# Side-chain changes in a minibinder against ribonuclease VapC

The target was ribonuclease VapC from Pseudomonadota.

Target sequence: MKYLLDTNAISHALKFPAGPVGRRLFEEDADALCTSIVVVAELRFGYMRRGSERLKRDVETLVGSLDILPWESPAEWKYAELRLALERAGTPIGQMDMLIAAHALALDAVVVTANEREFAQVPGLKVENWERD

Starting binder sequence: SRSVMAPIYILKILDLLKENGLIGGDNLTDETIKENADDLLAIVQKRKDATDDPQAKEDYEMILIMVRRIQAQ

This is the structural model for those sequences.
């Protein structure tokens, strides 16, 4: 089983290393964990906007321990399909969330996120919230 | 046991060692942590006992666990 960590899951683990996400990441085999290049882009923007050298250090340290996976085929097919399904259902989600969901679908991975209600609207997507689990 | 969180806990250990004057160099290794483990465990336990913040207590407990694991290697 492969877990794809969303931006807020990584952020929570950094803010609360002994919190539920941090504890689960501590126990999980590194080979079962990955993240998207899209997530890394968001994390890098976040620390550049804040101007925090400590946050930069912590983000790069945790992300450097993860498999950072490229956004590539068949993610573009999954993206087009899920976007159309969400438009037809009238349940839009954020643009970055659609890219992350498409990435997870292409990998047959579970998205780990605090935004489980948003991601649960994506047909066929496996979602877990480790803040609650 | 390899963990993606282990480097984060190591960074927190490094910050505590520097704050308490236990190291002066830039190179920090598992051996440096082992050499200072008893002092570091005492410092972290004292901070854990002194705080009323439940989240801080859990953070300190995870640091104690990580130091003990490195010490036992």
């Amino acid at each position: 089983m492969k877990y794809l960590l969303d931006t807020n899951a990584i952020s929570h683990a950094l803010k609360f290393p002994a919190g539920p996400v941090g504890r689960r990441l501590f126990e999980e085999d590194a080979d079962a964990l990955c993240t998207s290049i899209v997530v890394v882009a968001e994390l890098r923007f976040g620390y550049m906007r804040r101007g925090s050298e400590r946050l930069k250090r912590d983000v790069e340290t945790l992300v450097g321990s993860l498999d950072i996976l490229p956004w590539e085929s068949p993610a573009e097919w999954k993206y087009a399909e899920l976007r159309l399904a969400l438009e037809r259902a009238g349940t839009p989600i954020g643009q970055m969330d659609m890219l992350i969901a498409a990435h997870a679908l292409a990998l047959d991975a579970v998205v780990v996120t605090a935004n489980e209600r948003e991601f649960a609207q994506v047909p066929g997507l496996k979602v877990e919230n480790w803040e609650r689990d | 046991s390899r963990s993606v969180m282990a480097p984060i806990y190591i960074l927190k250990i490094l910050d505590l060692l520097k704050e308490n004057g236990l190291i002066g160099g830039d190179n920090l290794t598992d051996e440096t942590i082992k050499e200072n483990a008893d002092d570091l465990l005492a410092i972290v336990q004292k901070r854990k006992d002194a705080t009323d913040d439940p989240q801080a207590k859990e953070d300190y407990e995870m640091i104690l666990i990580m130091v003990r694991r490195i010490q036992a290697q």

Binding was never measured, and every structure and outcome described here is a computational prediction.

## 1. Position 7

Alanine in place of the binder's Pro7 was predicted to be damaging. Both residues, in helix 1, only grazed target Thr61 and Ser65. The binder's N-terminal loop changed its contacts: Ser1 gained backbone hydrogen bonds, while Ser3 lost target Phe26 and Val4 lost target Ala30. Proline may therefore help to position this loop. The starting design remained the template.

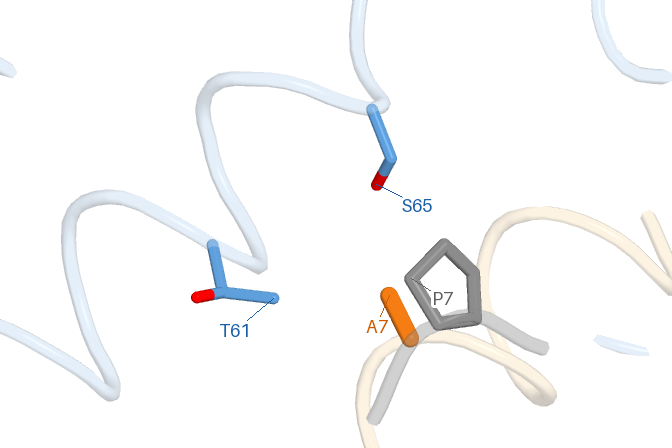
Alanine (orange) in place of Pro7 (gray), with target Thr61 and Ser65 in blue. The close-ups each come from a single predicted structure, whose polar contacts are dashed; some don't hold up in repeat predictions, and the text doesn't count them.

## 2. Positions 15 and 66

Tryptophan in place of Asp15, with glutamine in place of Met66, was computed to be unfavorable. In the template, Asp15 on helix 1 formed a salt bridge with target Arg57, and Met66 on helix 3 lay against target Phe26. The variant could not be placed reliably, so the loss of charge pairing and nonpolar packing is only a possible explanation.

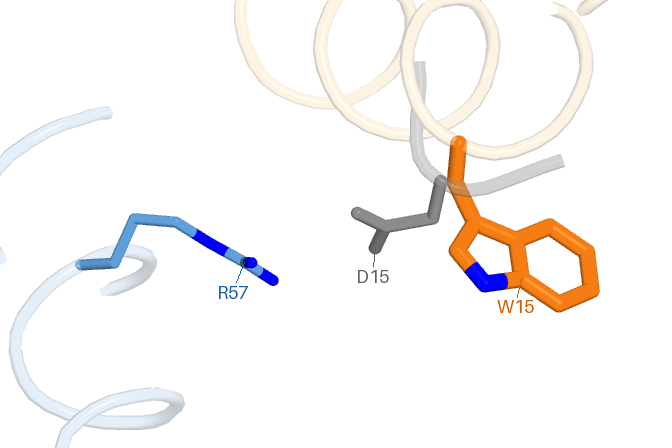
Tryptophan in place of Asp15, with target Arg57.

## 3. Positions 5 and 66

Tyrosine in place of Met5 and isoleucine in place of Met66 were together predicted to be severely damaging. Met5, on helix 1, had nestled among target Pro17, Gly22, Leu25, Phe26 and Leu62. A rigid ring may fit that hydrophobic pocket less well than flexible methionine, but no dependable binding geometry emerged, and neither mutation was tested alone.

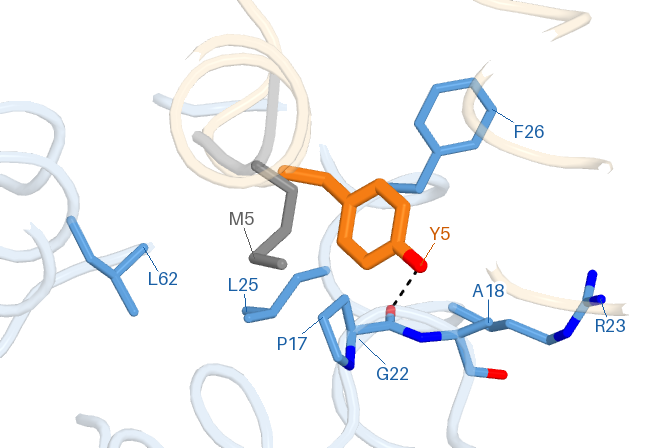
Tyrosine in place of Met5, with target residues including Pro17, Leu25, Phe26 and Leu62.

## 4. Position 59

Leucine in place of Asp59, on helix 3, was predicted to be highly advantageous. A hydrogen bond to the backbone of target Ala18 gave way to packing against target Pro17, whose nonpolar ring probably suits a hydrocarbon better than a partly buried charge. Elsewhere, binder Arg2 gained a backbone hydrogen bond with target Ala30. Binder Lys12 left Pro17 for a salt bridge with target Asp58, although this brought it near target Arg57. This design became the template.

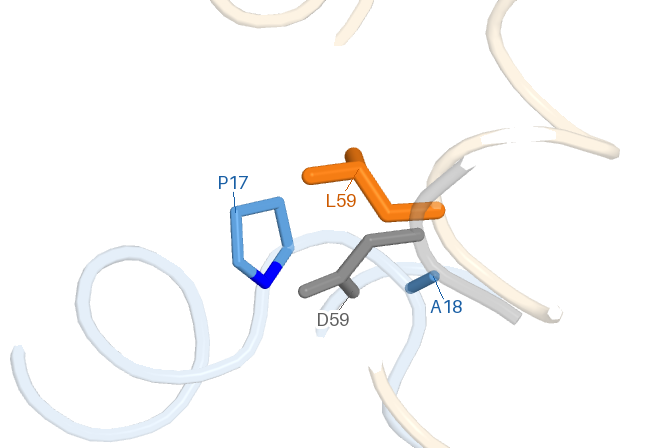
Leucine in place of Asp59, with target Pro17 and Ala18.

## 5. Positions 28 and 58

Isoleucine in place of Leu28, with alanine in place of Glu58, was computed to be favorable, and both were carried forward. Loop residue 28 had no lasting target contact in either form. Glu58, originally paired with target Arg23, by now only skimmed it and the target's Ala18 and Gly19; alanine just reached Ala18. Shedding a poorly paired charge may have helped, but the contacts gave no clear explanation.

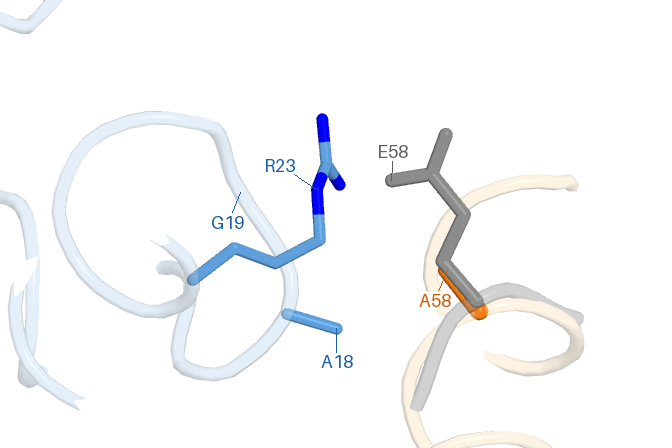
Alanine in place of Glu58, with target Ala18, Gly19 and Arg23.

## 6. Position 7

The computed effect of arginine in place of Pro7 was unfavorable. The longer side chain added only a glancing contact with target Gly64, while binder Arg2 lost its hold on target Ala30 and Ser65. As in step 1, removing proline altered the N-terminal contacts, suggesting a role for its constrained backbone.

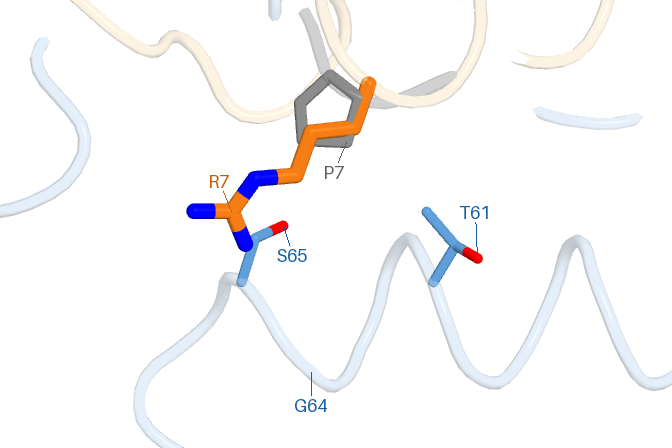
Arginine in place of Pro7, with target Thr61, Gly64 and Ser65.

## 7. Position 11

Isoleucine in place of Leu11, on helix 1, was predicted to be severely damaging. Both isomers rested against target Arg57 and Thr61, so the local contacts did not explain the result. Binder Arg2, however, lost target Ala30 and Ser65, while new packing appeared elsewhere. Branching nearer the backbone may have shifted how the helix sat.

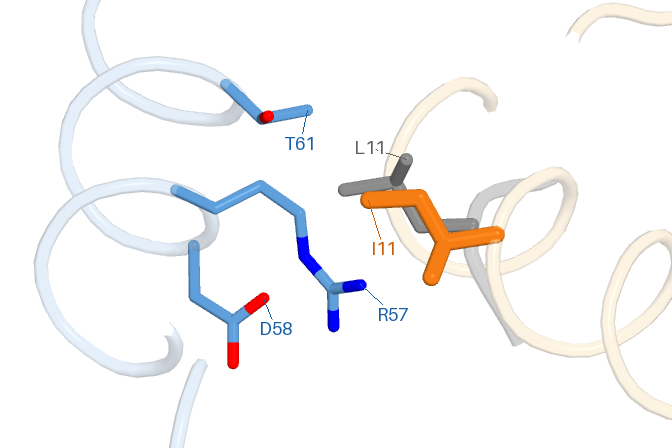
Isoleucine in place of Leu11, with target Arg57, Asp58 and Thr61.

## 8. Positions 2 and 62

Combining lysine in place of Arg2 with glutamine in place of Met62 was computed to be unfavorable. Lysine kept the charge but lost the hydrogen bonds to the backbones of target Ala30 and Ser65. On helix 3, polar glutamine scarcely met target Ala18 and Phe26, which methionine had covered. Either loss could account for the outcome.

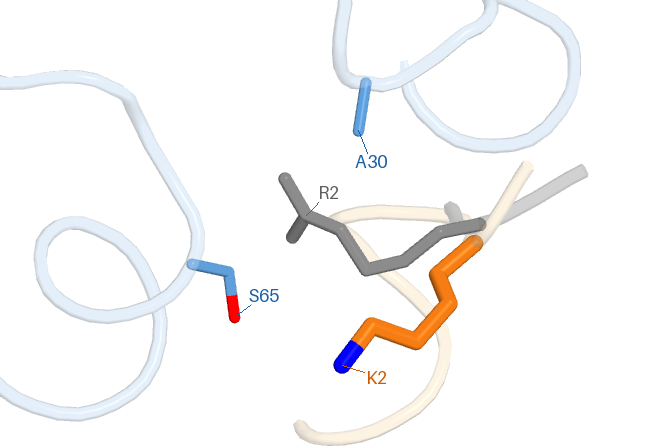
Lysine in place of Arg2, with target Ala30 and Ser65.

## 9. Positions 12 and 55

Alanine in place of Lys12, with histidine in place of Gln55, was predicted to be advantageous. Lys12 on helix 1 had lain near target Arg54 and Arg57, so alanine, which made no persistent contact, plausibly relieved repulsion. Histidine on helix 3 preserved the packing against target Phe16, and binder Ile8 gained contact with target Pro17. Both mutations entered the template, their separate contributions unknown.

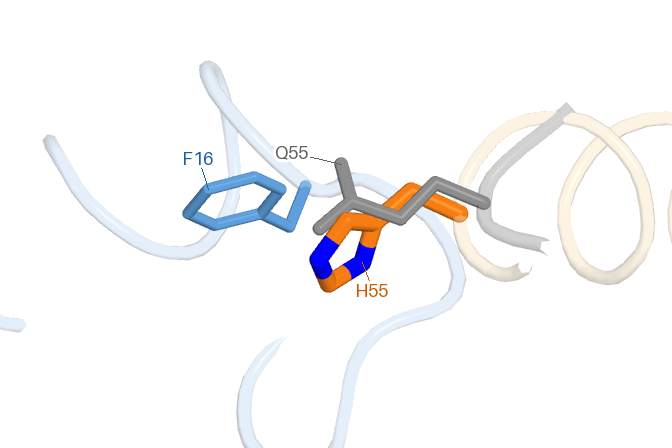
Histidine in place of Gln55, with target Phe16.

## 10. Positions 8 and 11

Tyrosine in place of Ile8 and valine in place of Leu11 were jointly computed to be strongly unfavorable. Tyrosine retained target Leu14, Pro17 and Asp58 but lost Thr61 and Leu62. The shorter valine also lost target Thr61, and binder Asp15 gave up a salt bridge with target Arg54. Helix 1 apparently fitted this surface less closely.

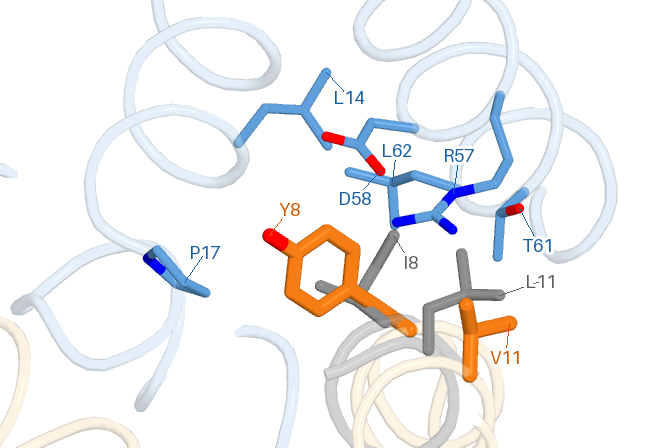
Tyrosine in place of Ile8 and valine in place of Leu11, with target residues including Leu14, Arg57, Thr61 and Leu62.

## 11. Positions 10 and 65

Leucine in place of Ile10, with tyrosine in place of Ile65, was predicted to be tolerated, making no appreciable difference. Position 10 on helix 1 stayed out of the interface, whereas tyrosine on helix 3 newly reached target Phe26. Several binder residues already surrounded that ring, perhaps leaving little to gain. Neither mutation was kept.

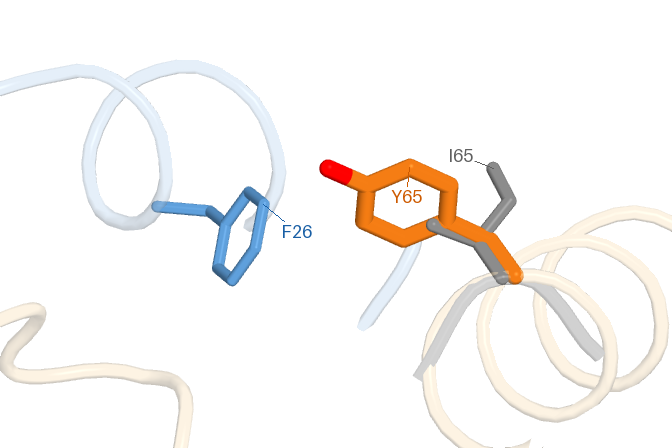
Tyrosine in place of Ile65, with target Phe26.

## 12. Positions 6 and 66

For valine in place of Ala6 with alanine in place of Met66, the computed outcome was unfavorable. Valine on helix 1 settled against target Phe26 as residue 66 withdrew from it. Despite other new contacts, binder Met5, Ile8 and His55 lost target Leu62, Asp58 and Phe16, respectively. Covering Phe26 from another position seemingly did not compensate.

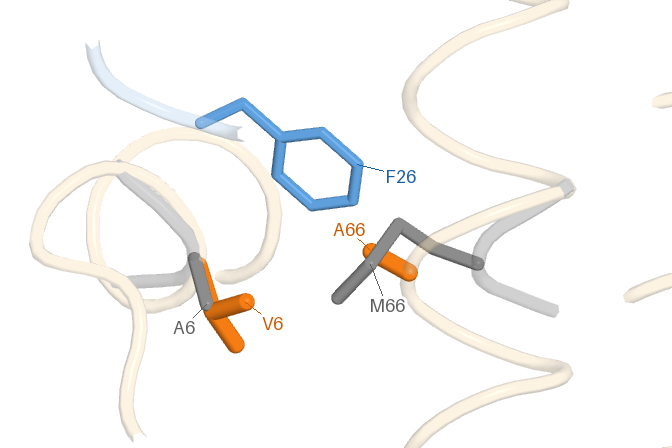
Valine in place of Ala6 and alanine in place of Met66, with target Phe26.

## 13. Positions 2 and 59

Proline in place of Arg2, together with glutamate in place of Leu59, was predicted to be damaging. Proline, which cannot donate hydrogen bonds, lost the links to target Ala30 and Ser65. Glutamate still lay against target Pro17 but returned a charge to that nonpolar surface, possibly adding to the cost.

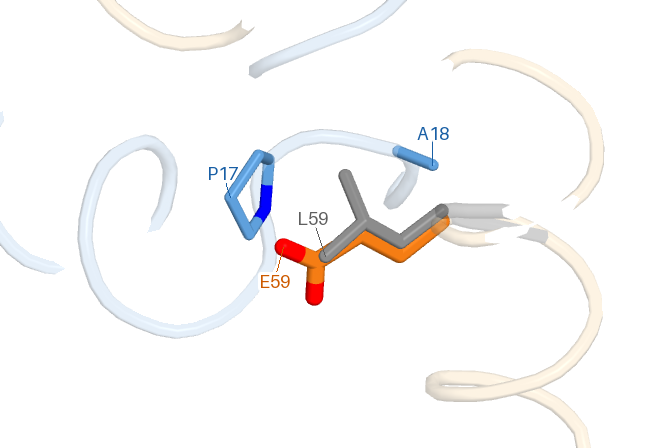
Glutamate in place of Leu59, with target Pro17 and Ala18.

## 14. Positions 2 and 59

Isoleucine in place of Arg2 and lysine in place of Leu59 were computed to be an unfavorable pair. Isoleucine kept only a faint contact with target Ala30, and lysine left target Pro17. A new hydrogen bond from binder Tyr9 to the backbone of target Ala18 apparently could not offset these losses.

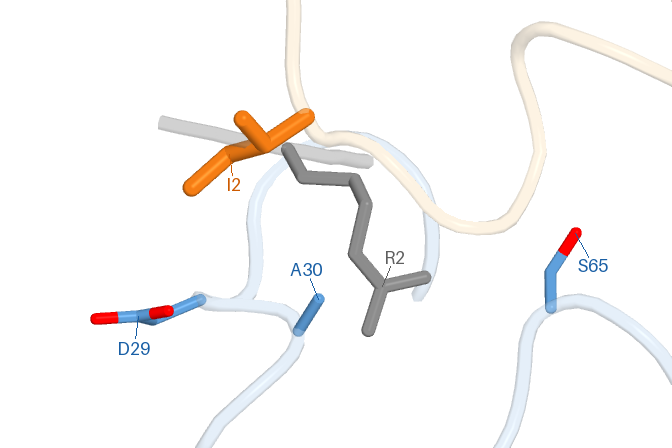
Isoleucine in place of Arg2, with target Asp29, Ala30 and Ser65.

## 15. Positions 11 and 58

Glutamine in place of Leu11, with leucine in place of Ala58, was predicted to be damaging. Glutamine stayed against target Arg57 but lost Thr61, while the new leucine merely brushed target Ala18 and Arg23. Poorer nonpolar packing at position 11 is a plausible cause, although this step did not isolate it.

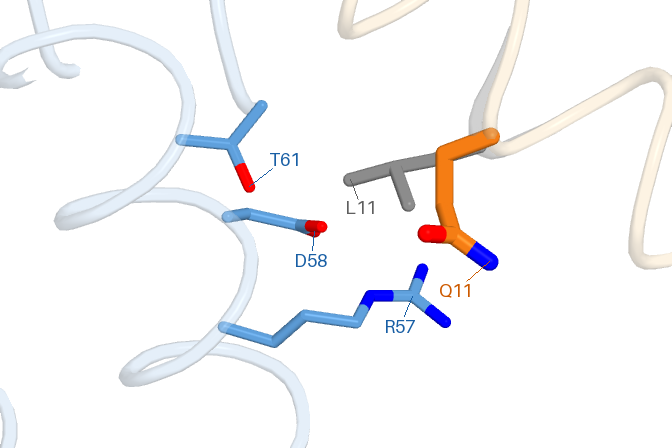
Glutamine in place of Leu11, with target Arg57, Asp58 and Thr61.

## 16. Positions 11 and 69

Aspartate in place of Leu11, with alanine in place of Arg69, was computed to be unfavorable. Aspartate formed a salt bridge with target Arg57 and exchanged packing against target Thr61 for a hydrogen bond. These bonds may not have repaid the cost of removing water from a carboxylate. The alanine, on helix 3, also lost a marginal contact with target Phe26.

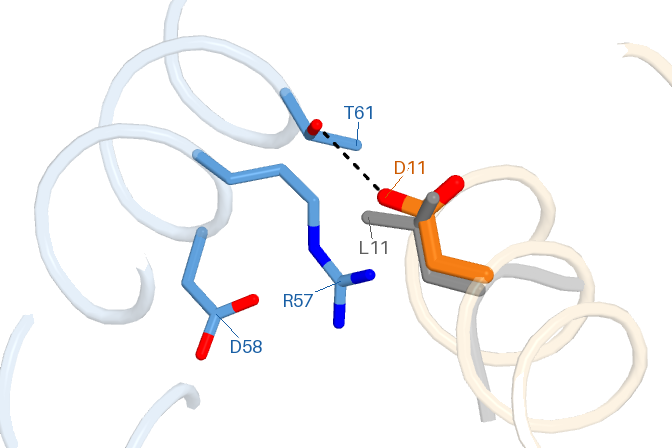
Aspartate in place of Leu11, with target Arg57, Asp58 and Thr61.

## 17. Positions 1 and 2

Asparagine in place of Ser1 and glutamate in place of Arg2 were predicted to be damaging in combination. Residue 1 lost its light contact with target Asp29, residue 2 lost its hydrogen bonds, and binder Ile8 left target Asp58. Unlike arginine, a glutamate side chain cannot donate a hydrogen bond to a backbone carbonyl.

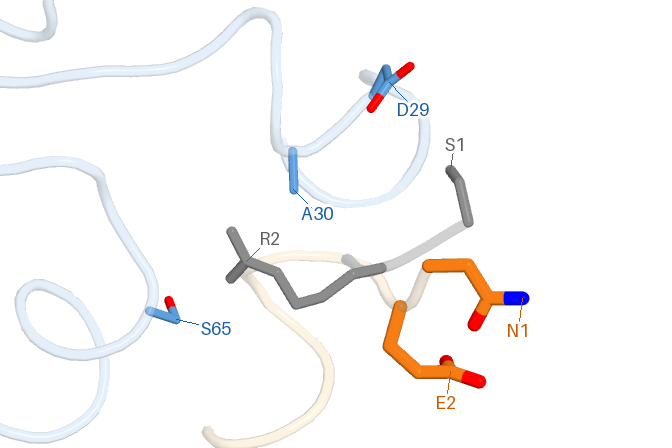
Asparagine in place of Ser1 and glutamate in place of Arg2, with target Asp29, Ala30 and Ser65.

## 18. Positions 2 and 58

With glutamate in place of Arg2 and arginine in place of Ala58, the computed effect was unfavorable. The hydrogen bonds to target Ala30 and Ser65 again disappeared, and the new arginine approached target Arg23, where like charges probably repelled.

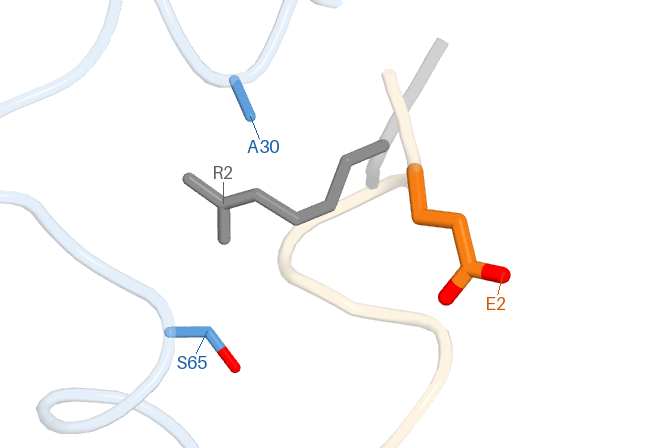
Glutamate in place of Arg2, with target Ala30 and Ser65.

## The final design and the preferences of VapC

The best design was the template from step 9, predicted to be far more favorable than the start. It carried leucine in place of Asp59, isoleucine in place of Leu28, alanine in place of both Glu58 and Lys12, and histidine in place of Gln55. Its interface was modelled with confidence.

Final binder sequence: SRSVMAPIYILAILDLLKENGLIGGDNITDETIKENADDLLAIVQKRKDATDDPHAKALYEMILIMVRRIQAQ

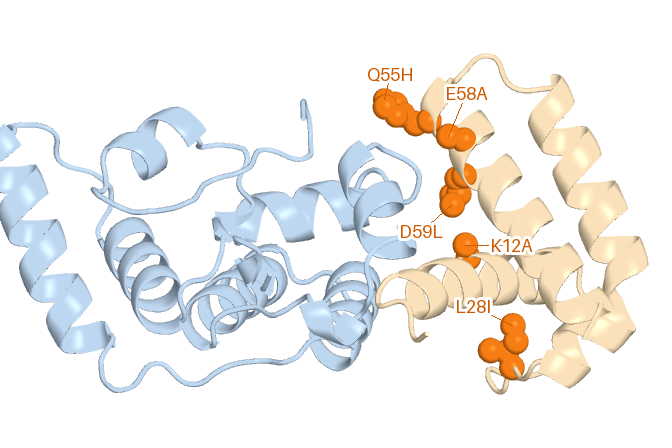
The final complex, with the target in pale blue, the binder in pale orange and side chains that differ from the start as orange spheres.

The predictions favored a largely nonpolar interface. Binder Val4, Met5 and Ile8 covered the patch around target Leu14, Leu25 and Leu62, while binder Ser3, Tyr9, Met62 and Met66 surrounded target Phe26. Binder His55 met target Phe16. Leucine at position 59, against target Pro17, gave the clearest gain from a single mutation. Leucine was also preferred at position 11, where even isoleucine was predicted to be severely damaging.

Around this core, the predictions favored arginine at binder position 2 to engage the target backbone, proline at 7, and aspartate at 15 to pair with target Arg54 and Arg57. Alanine suited positions 12 and 58. Apart from proline, these preferences rested on paired mutations and were less certain. The features to avoid appeared to be positive charge near the target's arginines, charge against its Pro17, tyrosine at binder positions 5 or 8, and shorter or polar replacements for the methionines covering target Phe26.